# Editing a nanobody against a DUF493 protein

The target is a DUF493 domain-containing protein from Cytophagales, possibly just one domain of it.

Target sequence: MSTDHEEQIARFKEKLEAQHKFPGPYLFKFIVPSAKIAELKGKVLKGVSWIEKPSRNGRFVSLTAKVRVKSSDEVIQVYQKAKEVEGLMSL

Starting nanobody, numbered sequentially rather than by an antibody scheme: EVQLVESGGGLVQPGGSLRLSCAASGGTSSSNTVGWFRQAPGKEREFVAAIDTFIGATAYADSVKGRFTISADNSKNTAYLQMNSLKPEDTAVYYCAKYAGLYPDDWGQGTLVTVSS

The predicted pose of the binder on its target:
């Protein structure tokens, strides 16, 4: 049981490497509460251009960035920092 | 195409518990976020809970916080909704769905939960 987290990361890494070539482009897409947009941008992928689409009631925003990444580990590190944002979902 | 199949619904007394399952099949989608929704007769479909199956983040509607728990088993491509302390107002058809954006786009057919004495 203590290795379940490590096994899940390893499975996700295998899926990333099967579906993408590294280095190369990766599409990051997140959903956050509207109040958390600045927090997310401050934690991950600084200086990138984000495409933002608000929900109909304005409570949530999807944020999309296409970024060149060096490795699957870089993708995982972005997700792990992003999860610190309360209310965030990754797509 | 991914197919989603809900199971685990039934009749339960108030205060009881049920566990719903959402099994994905027909495609090996790596979609990260699965949600549960419900629709009571004469009402609009409403959000219940969601889980990001990679980072483990969850979200719950206020009406179910503390009573419902969403989880996932990625080795089985299955998400679960554990429903405790059930109330008559939880009576609804429960649907699972996968998100591709702000709104889900792949839906299951639903499983009926009836909470009644």
């Amino acid at each position: 049981m203590s290795t379940d987290h490590e096994e899940q990361i390893a499975r996700f890494k295998e899926k990333l490497e099967a579906q993408h070539k590294f280095p190369g482009p990766y599409l990051f897409k997140f959903i956050v509460p509207s109040a958390k947009i600045a927090e997310l941008k401050g934690k991950v992928l600084k200086g990138v251009s984000w495409i933002e689409k608000p929900s109909r009631n304005g409570r949530f925003v999807s944020l999309t960035a296409k970024v060149r990444v060096k490795s699957s580990d870089e993708v995982i590190q972005v997700y792990q920092k992003a999860k610190e944002v309360e209310g965030l979902m990754s797509l | 195409e991914v197919q989603l199949v809900e199971s685990g619904g039934g009749l339960v007394q108030p205060g009881g518990s049920l566990r719903l399952s959402c099994a994905a099949s027909g495609g090996t989608s790596s979609s990260n976020t699965v949600g549960w929704f419900r629709q009571a007769p004469g009402k609009e479909r409403e959000f219940v809970a969601a889980i990001d199956t990679f980072i483990g983040a969850t979200a719950y509607a206020d009406s179910v916080k503390g009573r419902f728990t969403i989880s996932a088993d990625n080795s089985k491509n299955t998400a679960y909704l554990q429903m405790n302390s059930l109330k008559p107002e939880d009576t609804a058809v429960y649907y699972c769905a996968k998100y591709a954006g702000l709104y889900p786009d792949d839906w299951g057919q639903g499983t009926l939960v009836t909470v009644s004495s």

All structures and outcomes here are computed rather than measured, so real binding may differ.

## Valine in place of Leu102, aspartate in place of Tyr103

Problem: What do these CDR3 edits do to the starting design, the first parent?

Solution: The variant comes out far ahead in the prediction and becomes the parent. Like leucine, Val102 touches the target's Pro54, Ser55, Val61 and Ser62, but it trades Ile31 and Lys53 for Phe60. Asp103 keeps tyrosine's hydrogen bond to the target's Arg56 backbone and adds contact with Ser55.

The nanobody also shifts, bringing its Phe47 against the target's Phe60 and its Thr33 and Ala50 against Met89, while losing hydrogen bonds from Asn32 and Ala100. Smaller side chains may allow this new seating, though neither edit can be credited alone.

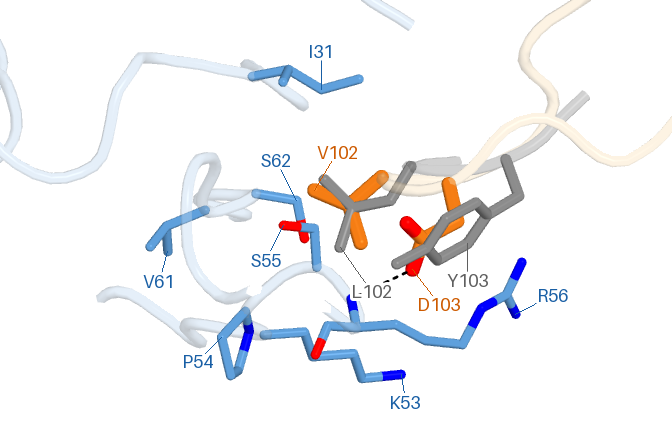
Valine in place of Leu102 and aspartate in place of Tyr103 near the target's Pro54, Ser55 and Arg56, with old side chains gray, new ones orange and target residues blue. These views use one predicted model apiece and draw its polar contacts as dashes; the text goes by what most predictions agree on, which may be fewer bonds.

## Isoleucine in place of Thr33

Problem: Does a more hydrophobic residue suit this CDR1 position?

Solution: The edit is expected to hurt, so the parent stays. Threonine touches the target's Met89 and hydrogen-bonds to its Ser90 backbone. Isoleucine, lacking a hydroxyl, loses that bond while keeping Met89 and reaching Leu91. Its extra bulk may fit poorly, but the contacts do not settle the cause.

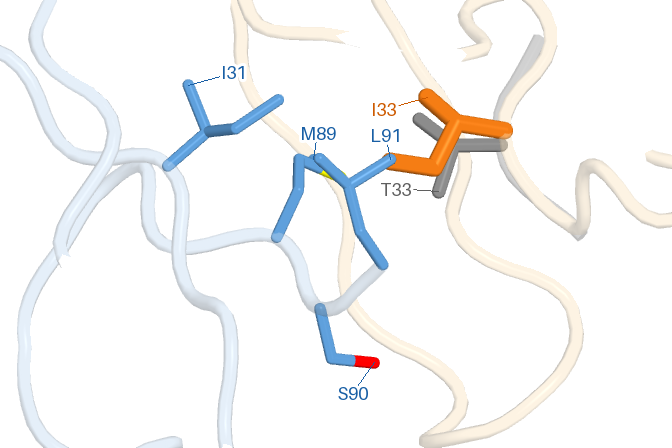
Isoleucine in place of Thr33, beside the target's Met89, Ser90 and Leu91.

## Arginine in place of Phe54

Problem: What happens when a CDR2 aromatic ring gives way to a positive charge?

Solution: The edit is predicted to strengthen binding and is carried forward. Arginine preserves phenylalanine's packing against the target's Phe12 and Tyr79, and adds hydrogen bonds to Tyr79, Ser90 and the Leu91 backbone. This site mixes rings with polar groups, which probably suits a long carbon stem ending in hydrogen-bond donors.

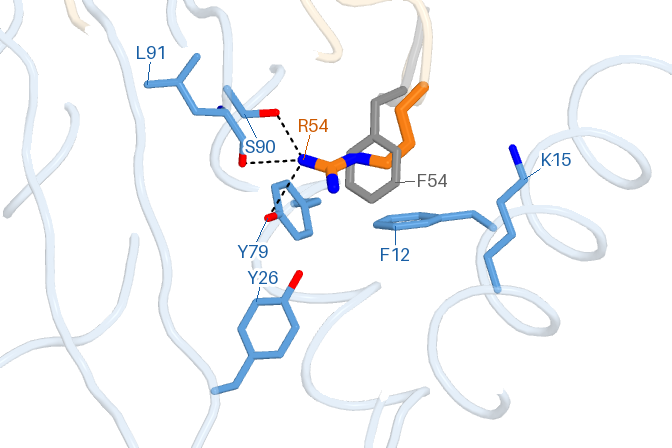
Arginine in place of Phe54, among the target's Phe12, Tyr79, Ser90 and Leu91.

## Proline in place of Thr33, serine in place of Ala100

Problem: How does this pair of CDR1 and CDR3 edits fare?

Solution: The modelled interface improves, and this variant becomes the parent. Pro33 gives up the hydrogen bond to the target's Ser90 backbone and rests on Met89 and Leu91. Ser100, like alanine, only grazes the target's Leu91, while the nanobody's Tyr99 gains contact with Met89.

Isoleucine at 33 makes the same contacts as proline, so contacts alone do not explain the gain. Proline's compact ring may steady the loop, but serine could also contribute.

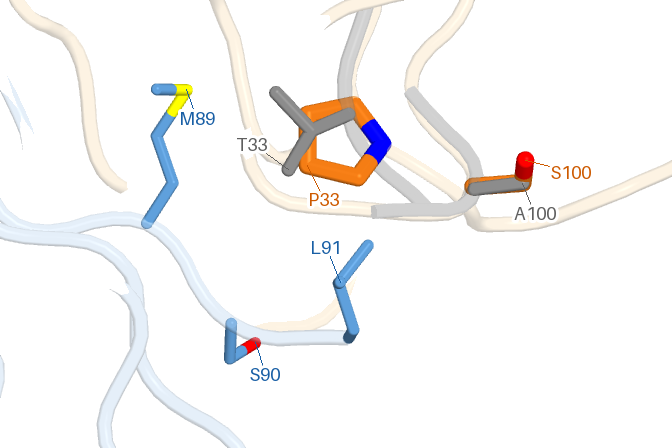
Proline in place of Thr33 and serine in place of Ala100, with the target's Met89, Ser90 and Leu91.

## Proline in place of Ser100

Problem: What does a proline do here in CDR3?

Solution: The variant falls far behind in the prediction and is dropped. Where serine hardly meets the target, proline presses on its Ile31 and Phe60. The nanobody moves, however, and its Phe47 leaves the target's Phe60, its Ala59 leaves Gly87, and its Arg54 loses the hydrogen bond to Tyr79. A local gain seems to cost more elsewhere.

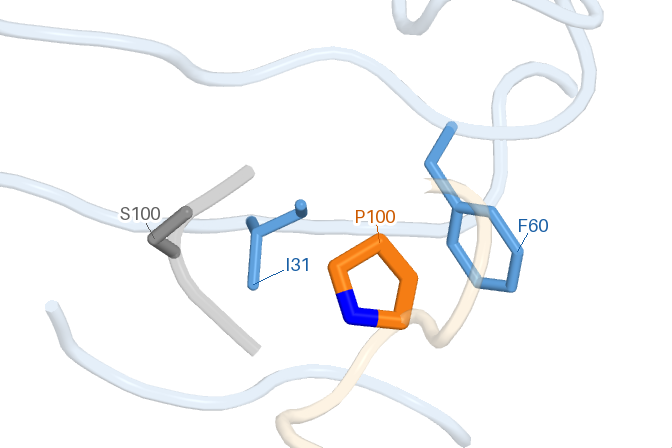
Proline in place of Ser100 near the target's Ile31 and Phe60, with the old binder laid onto the new pose.

## Glycine in place of Pro33, isoleucine in place of Thr53

Problem: How do a flexible CDR1 residue and a hydrophobic CDR2 residue work together?

Solution: They are expected to hurt badly, and the parent stands. The variant cannot be placed reliably, so its contacts are unknown. Glycine removes the ring lying on the target's Met89 and Leu91, and isoleucine alters a residue whose backbone hydrogen-bonds to the target's Gln8. Either could be responsible.

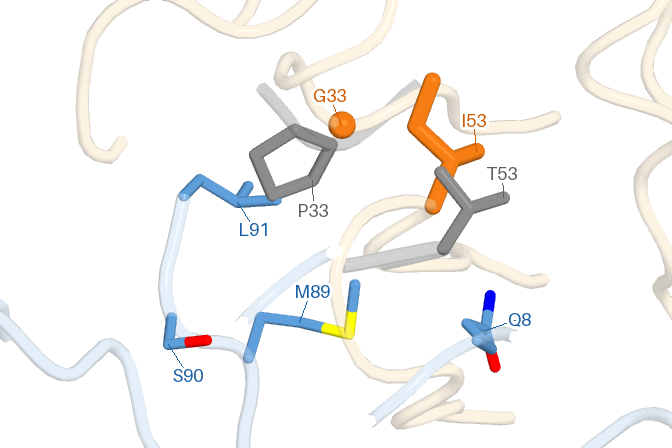
Glycine in place of Pro33 and isoleucine in place of Thr53, with the target's Gln8, Met89 and Leu91.

## Valine in place of Arg54, tryptophan in place of Asp103

Problem: What follows when charged residues in CDR2 and CDR3 become hydrophobic?

Solution: Predicted binding is far weaker, and the edits are discarded. No trustworthy arrangement emerges. Valine's side chain cannot supply arginine's hydrogen bonds, and tryptophan may crowd the target's Ser55–Arg56 loop, where the small aspartate sits.

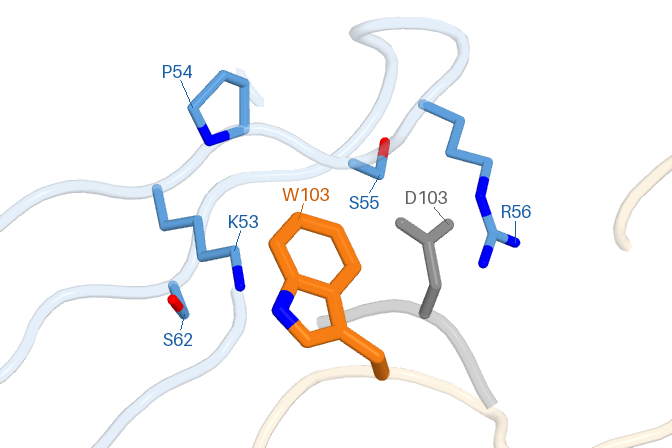
Tryptophan in place of Asp103 near the target's Ser55 and Arg56, with the variant laid onto the parent's pose.

## Lysine in place of Arg54, proline in place of Ile55

Problem: How does CDR2 respond to a different positive residue with a proline next door?

Solution: The modelled interface deteriorates sharply, so the parent is kept. Lysine still touches the target's Phe12 and hydrogen-bonds to the Leu91 backbone, but now only packs against Tyr79 and Ser90. Pro55 holds on to the target's Tyr79 and adds Phe12, yet loses the backbone hydrogen bond to Lys83. The nanobody's Asp52 also loses its bond to the target's Ser90 side chain.

Charge alone appears insufficient, perhaps because lysine's amine cannot bridge partners as arginine's broad tip does, although proline may share the blame.

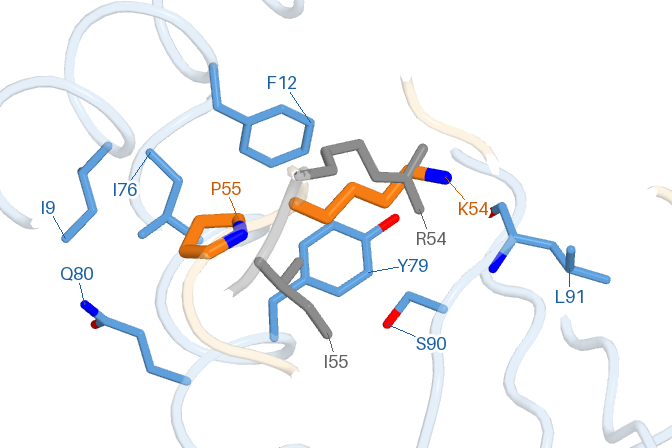
Lysine in place of Arg54 and proline in place of Ile55, with the target's Phe12, Tyr79, Ser90 and Leu91.

## Asparagine in place of Arg54, glutamine in place of Ile55

Problem: Do neutral amides suit these CDR2 positions?

Solution: This pair is predicted to weaken binding greatly and is set aside. The position of the nanobody becomes uncertain. Asparagine can hydrogen-bond but probably lacks arginine's reach, while glutamine replaces a hydrophobic contact on the target's Tyr79 with a polar group.

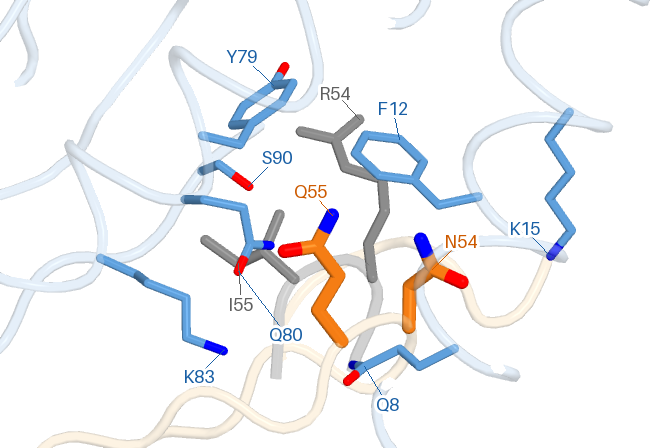
Asparagine in place of Arg54 and glutamine in place of Ile55 near the target's Phe12, Tyr79 and Lys83, laid onto the parent's pose.

## Asparagine in place of Tyr99, isoleucine in place of Val102

Problem: What if one CDR3 residue shrinks while another grows?

Solution: The prediction puts the variant far behind, with no dependable binding geometry, and the parent remains. Asparagine removes the ring that lies against the target's Met89. Isoleucine adds a carbon where valine already meets the target's Pro54, Phe60 and their neighbors. Lost packing and crowding are both plausible.

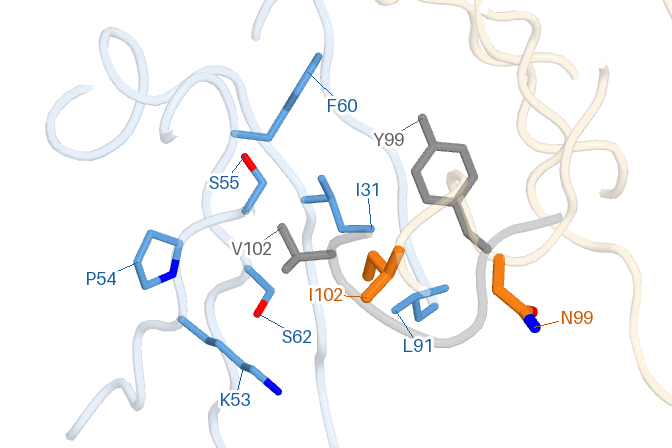
Asparagine in place of Tyr99 and isoleucine in place of Val102 near the target's Pro54, Phe60 and Leu91, laid onto the parent's pose.

## Isoleucine in place of Pro33, leucine in place of Val102

Problem: How do larger aliphatic residues in CDR1 and CDR3 compare with the parent's?

Solution: The variant is predicted to bind much more weakly and is not kept. Ile33 touches the target's Met89 and Leu91, as proline does. Leu102 regains the target's Ile31 but leaves Pro54 and Phe60. The nanobody's Phe47 also loses the target's Phe60, and its Ala50 and Tyr99 lose Met89, suggesting that added bulk props the surfaces apart.

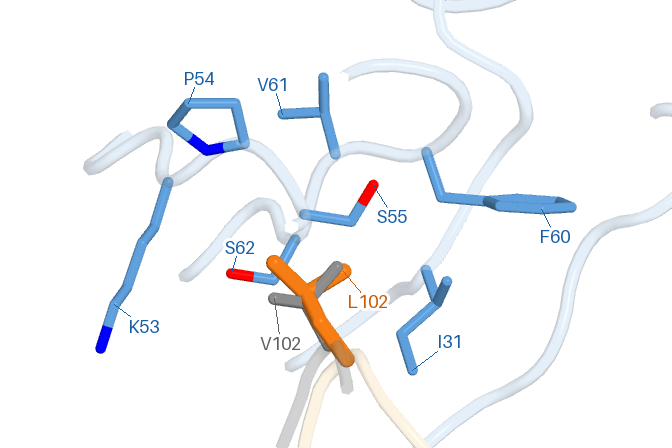
Leucine in place of Val102, among the target's Ile31, Pro54, Ser55 and Phe60.

## Threonine in place of Pro33, tyrosine in place of Asp103

Problem: What comes of restoring these starting residues in CDR1 and CDR3?

Solution: The reversal is expected to hurt greatly, leaving the parent unchanged. The complex is too uncertain to read contacts from. Thr33 works alongside Asp103 in earlier parents, so suspicion falls more on tyrosine, which is bulkier and lacks a negative charge to complement the target's Arg56. That remains an inference.

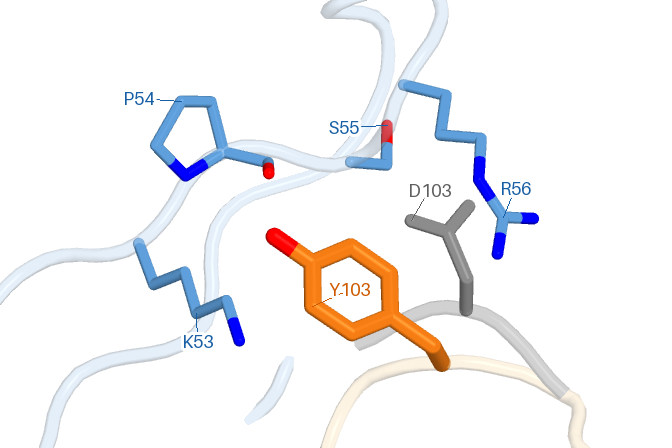
Tyrosine in place of Asp103 near the target's Ser55 and Arg56, with the variant laid onto the parent's pose.

## Phenylalanine in place of Tyr99, glycine in place of Ser100

Problem: Do these two CDR3 hydroxyl groups matter?

Solution: Predicted binding is about the same, and the parent is retained. Phenylalanine meets the target's Met89 as tyrosine does, and glycine, like serine, only brushes Leu91. Neither hydroxyl seems essential.

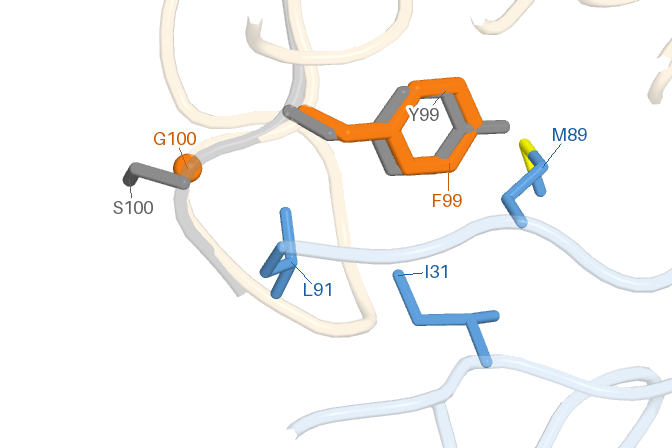
Phenylalanine in place of Tyr99 and glycine in place of Ser100, with the target's Ile31, Met89 and Leu91.

## Asparagine in place of Thr53

Problem: What does exchanging small polar residues do here in CDR2?

Solution: The variant comes out level in the prediction, so the parent stays. The hydrogen bond to the target's Gln8 survives. It comes from the nanobody's backbone, which probably explains the tolerance.

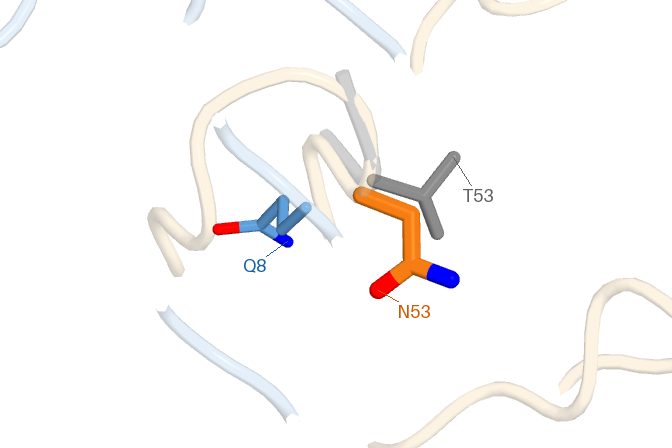
Asparagine in place of Thr53, beside the target's Gln8.

## Tyrosine in place of Asp52, methionine in place of Tyr99

Problem: What happens when CDR2 gains a ring and CDR3 loses one?

Solution: The modelled interface deteriorates severely, and neither edit is adopted. No reliable placement is found. Aspartate hydrogen-bonds to both the backbone and side chain of the target's Ser90, a close fit that tyrosine is unlikely to copy. Methionine may also cover the target's Met89 less well than a ring.

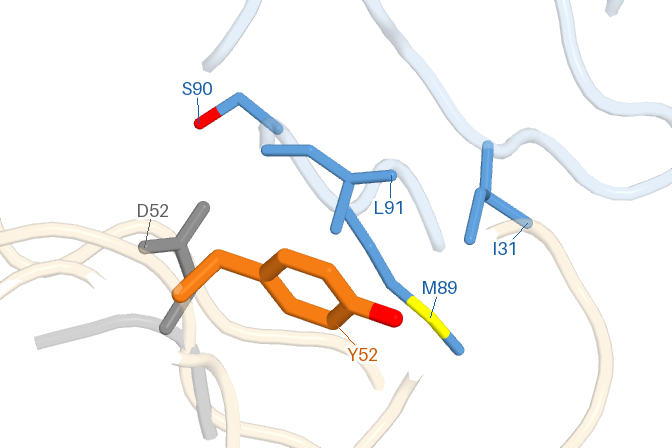
Tyrosine in place of Asp52, near the target's Met89, Ser90 and Leu91.

## Leucine in place of Asp52, leucine in place of Arg54

Problem: Can hydrophobic packing stand in for these CDR2 charges?

Solution: The pair is predicted to weaken binding drastically, and the parent holds. The nanobody has no convincing position on the target. Leucine side chains cannot hydrogen-bond, so the network around the target's Tyr79, Ser90 and Leu91 presumably disappears.

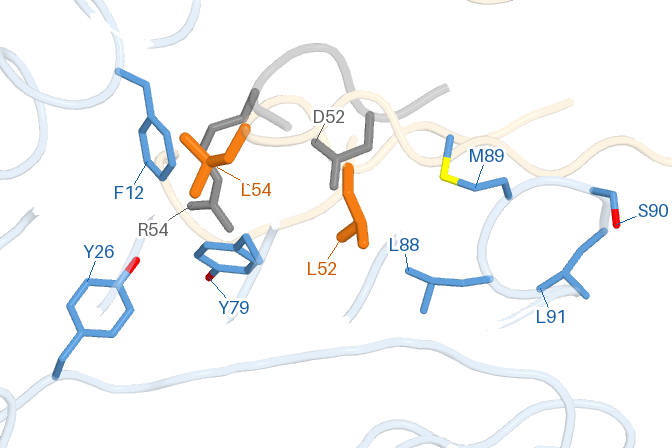
Leucine in place of both Asp52 and Arg54, with the target's Tyr79, Ser90 and Leu91.

## The best design and what this target wants

The best design carries Pro33, Arg54, Ser100, Val102 and Asp103. Its interface is confidently modelled, and it is predicted to bind far more tightly than the starting nanobody.

Final sequence: EVQLVESGGGLVQPGGSLRLSCAASGGTSSSNPVGWFRQAPGKEREFVAAIDTRIGATAYADSVKGRFTISADNSKNTAYLQMNSLKPEDTAVYYCAKYSGVDPDDWGQGTLVTVSS

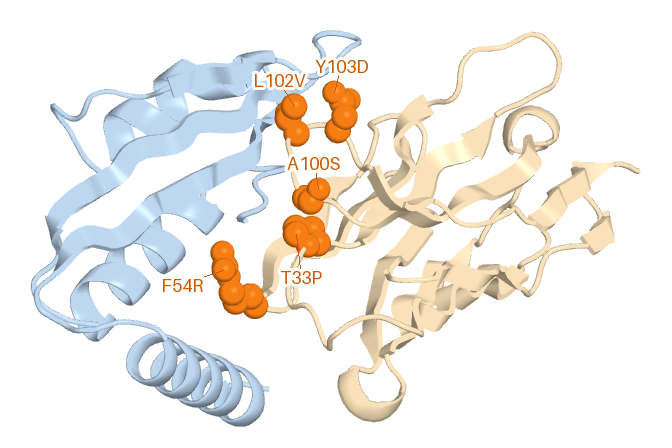
The final complex, with the target pale blue, the binder pale orange and side chains that differ from the start as orange spheres.

The predictions favor a polar anchor in CDR2: Asp52 holding the target's Ser90, and Arg54 lying on its Phe12 while bonding to Tyr79, Ser90 and Leu91. The nanobody's Thr53 and Ile55 add backbone hydrogen bonds to the target's Gln8 and Lys83, and asparagine serves equally at 53.

Around the target's Met89, they favor the nanobody's compact Pro33, small Ala50 and an aromatic ring at 99. Near the target's Ser55, Arg56 and Phe60, they favor the short Val102 and Asp103. The unedited framework contributes too, with Phe47 on the target's Phe60 and Lys65 forming a salt bridge with its Glu86.

The edits to avoid are isoleucine at 33, proline at 100 and, on the evidence of paired edits only, replacing Asp52 or Arg54 or enlarging 102 or 103. Overall, the predictions favor side chains that leave the whole nanobody seated over those that gain a local contact at the expense of others.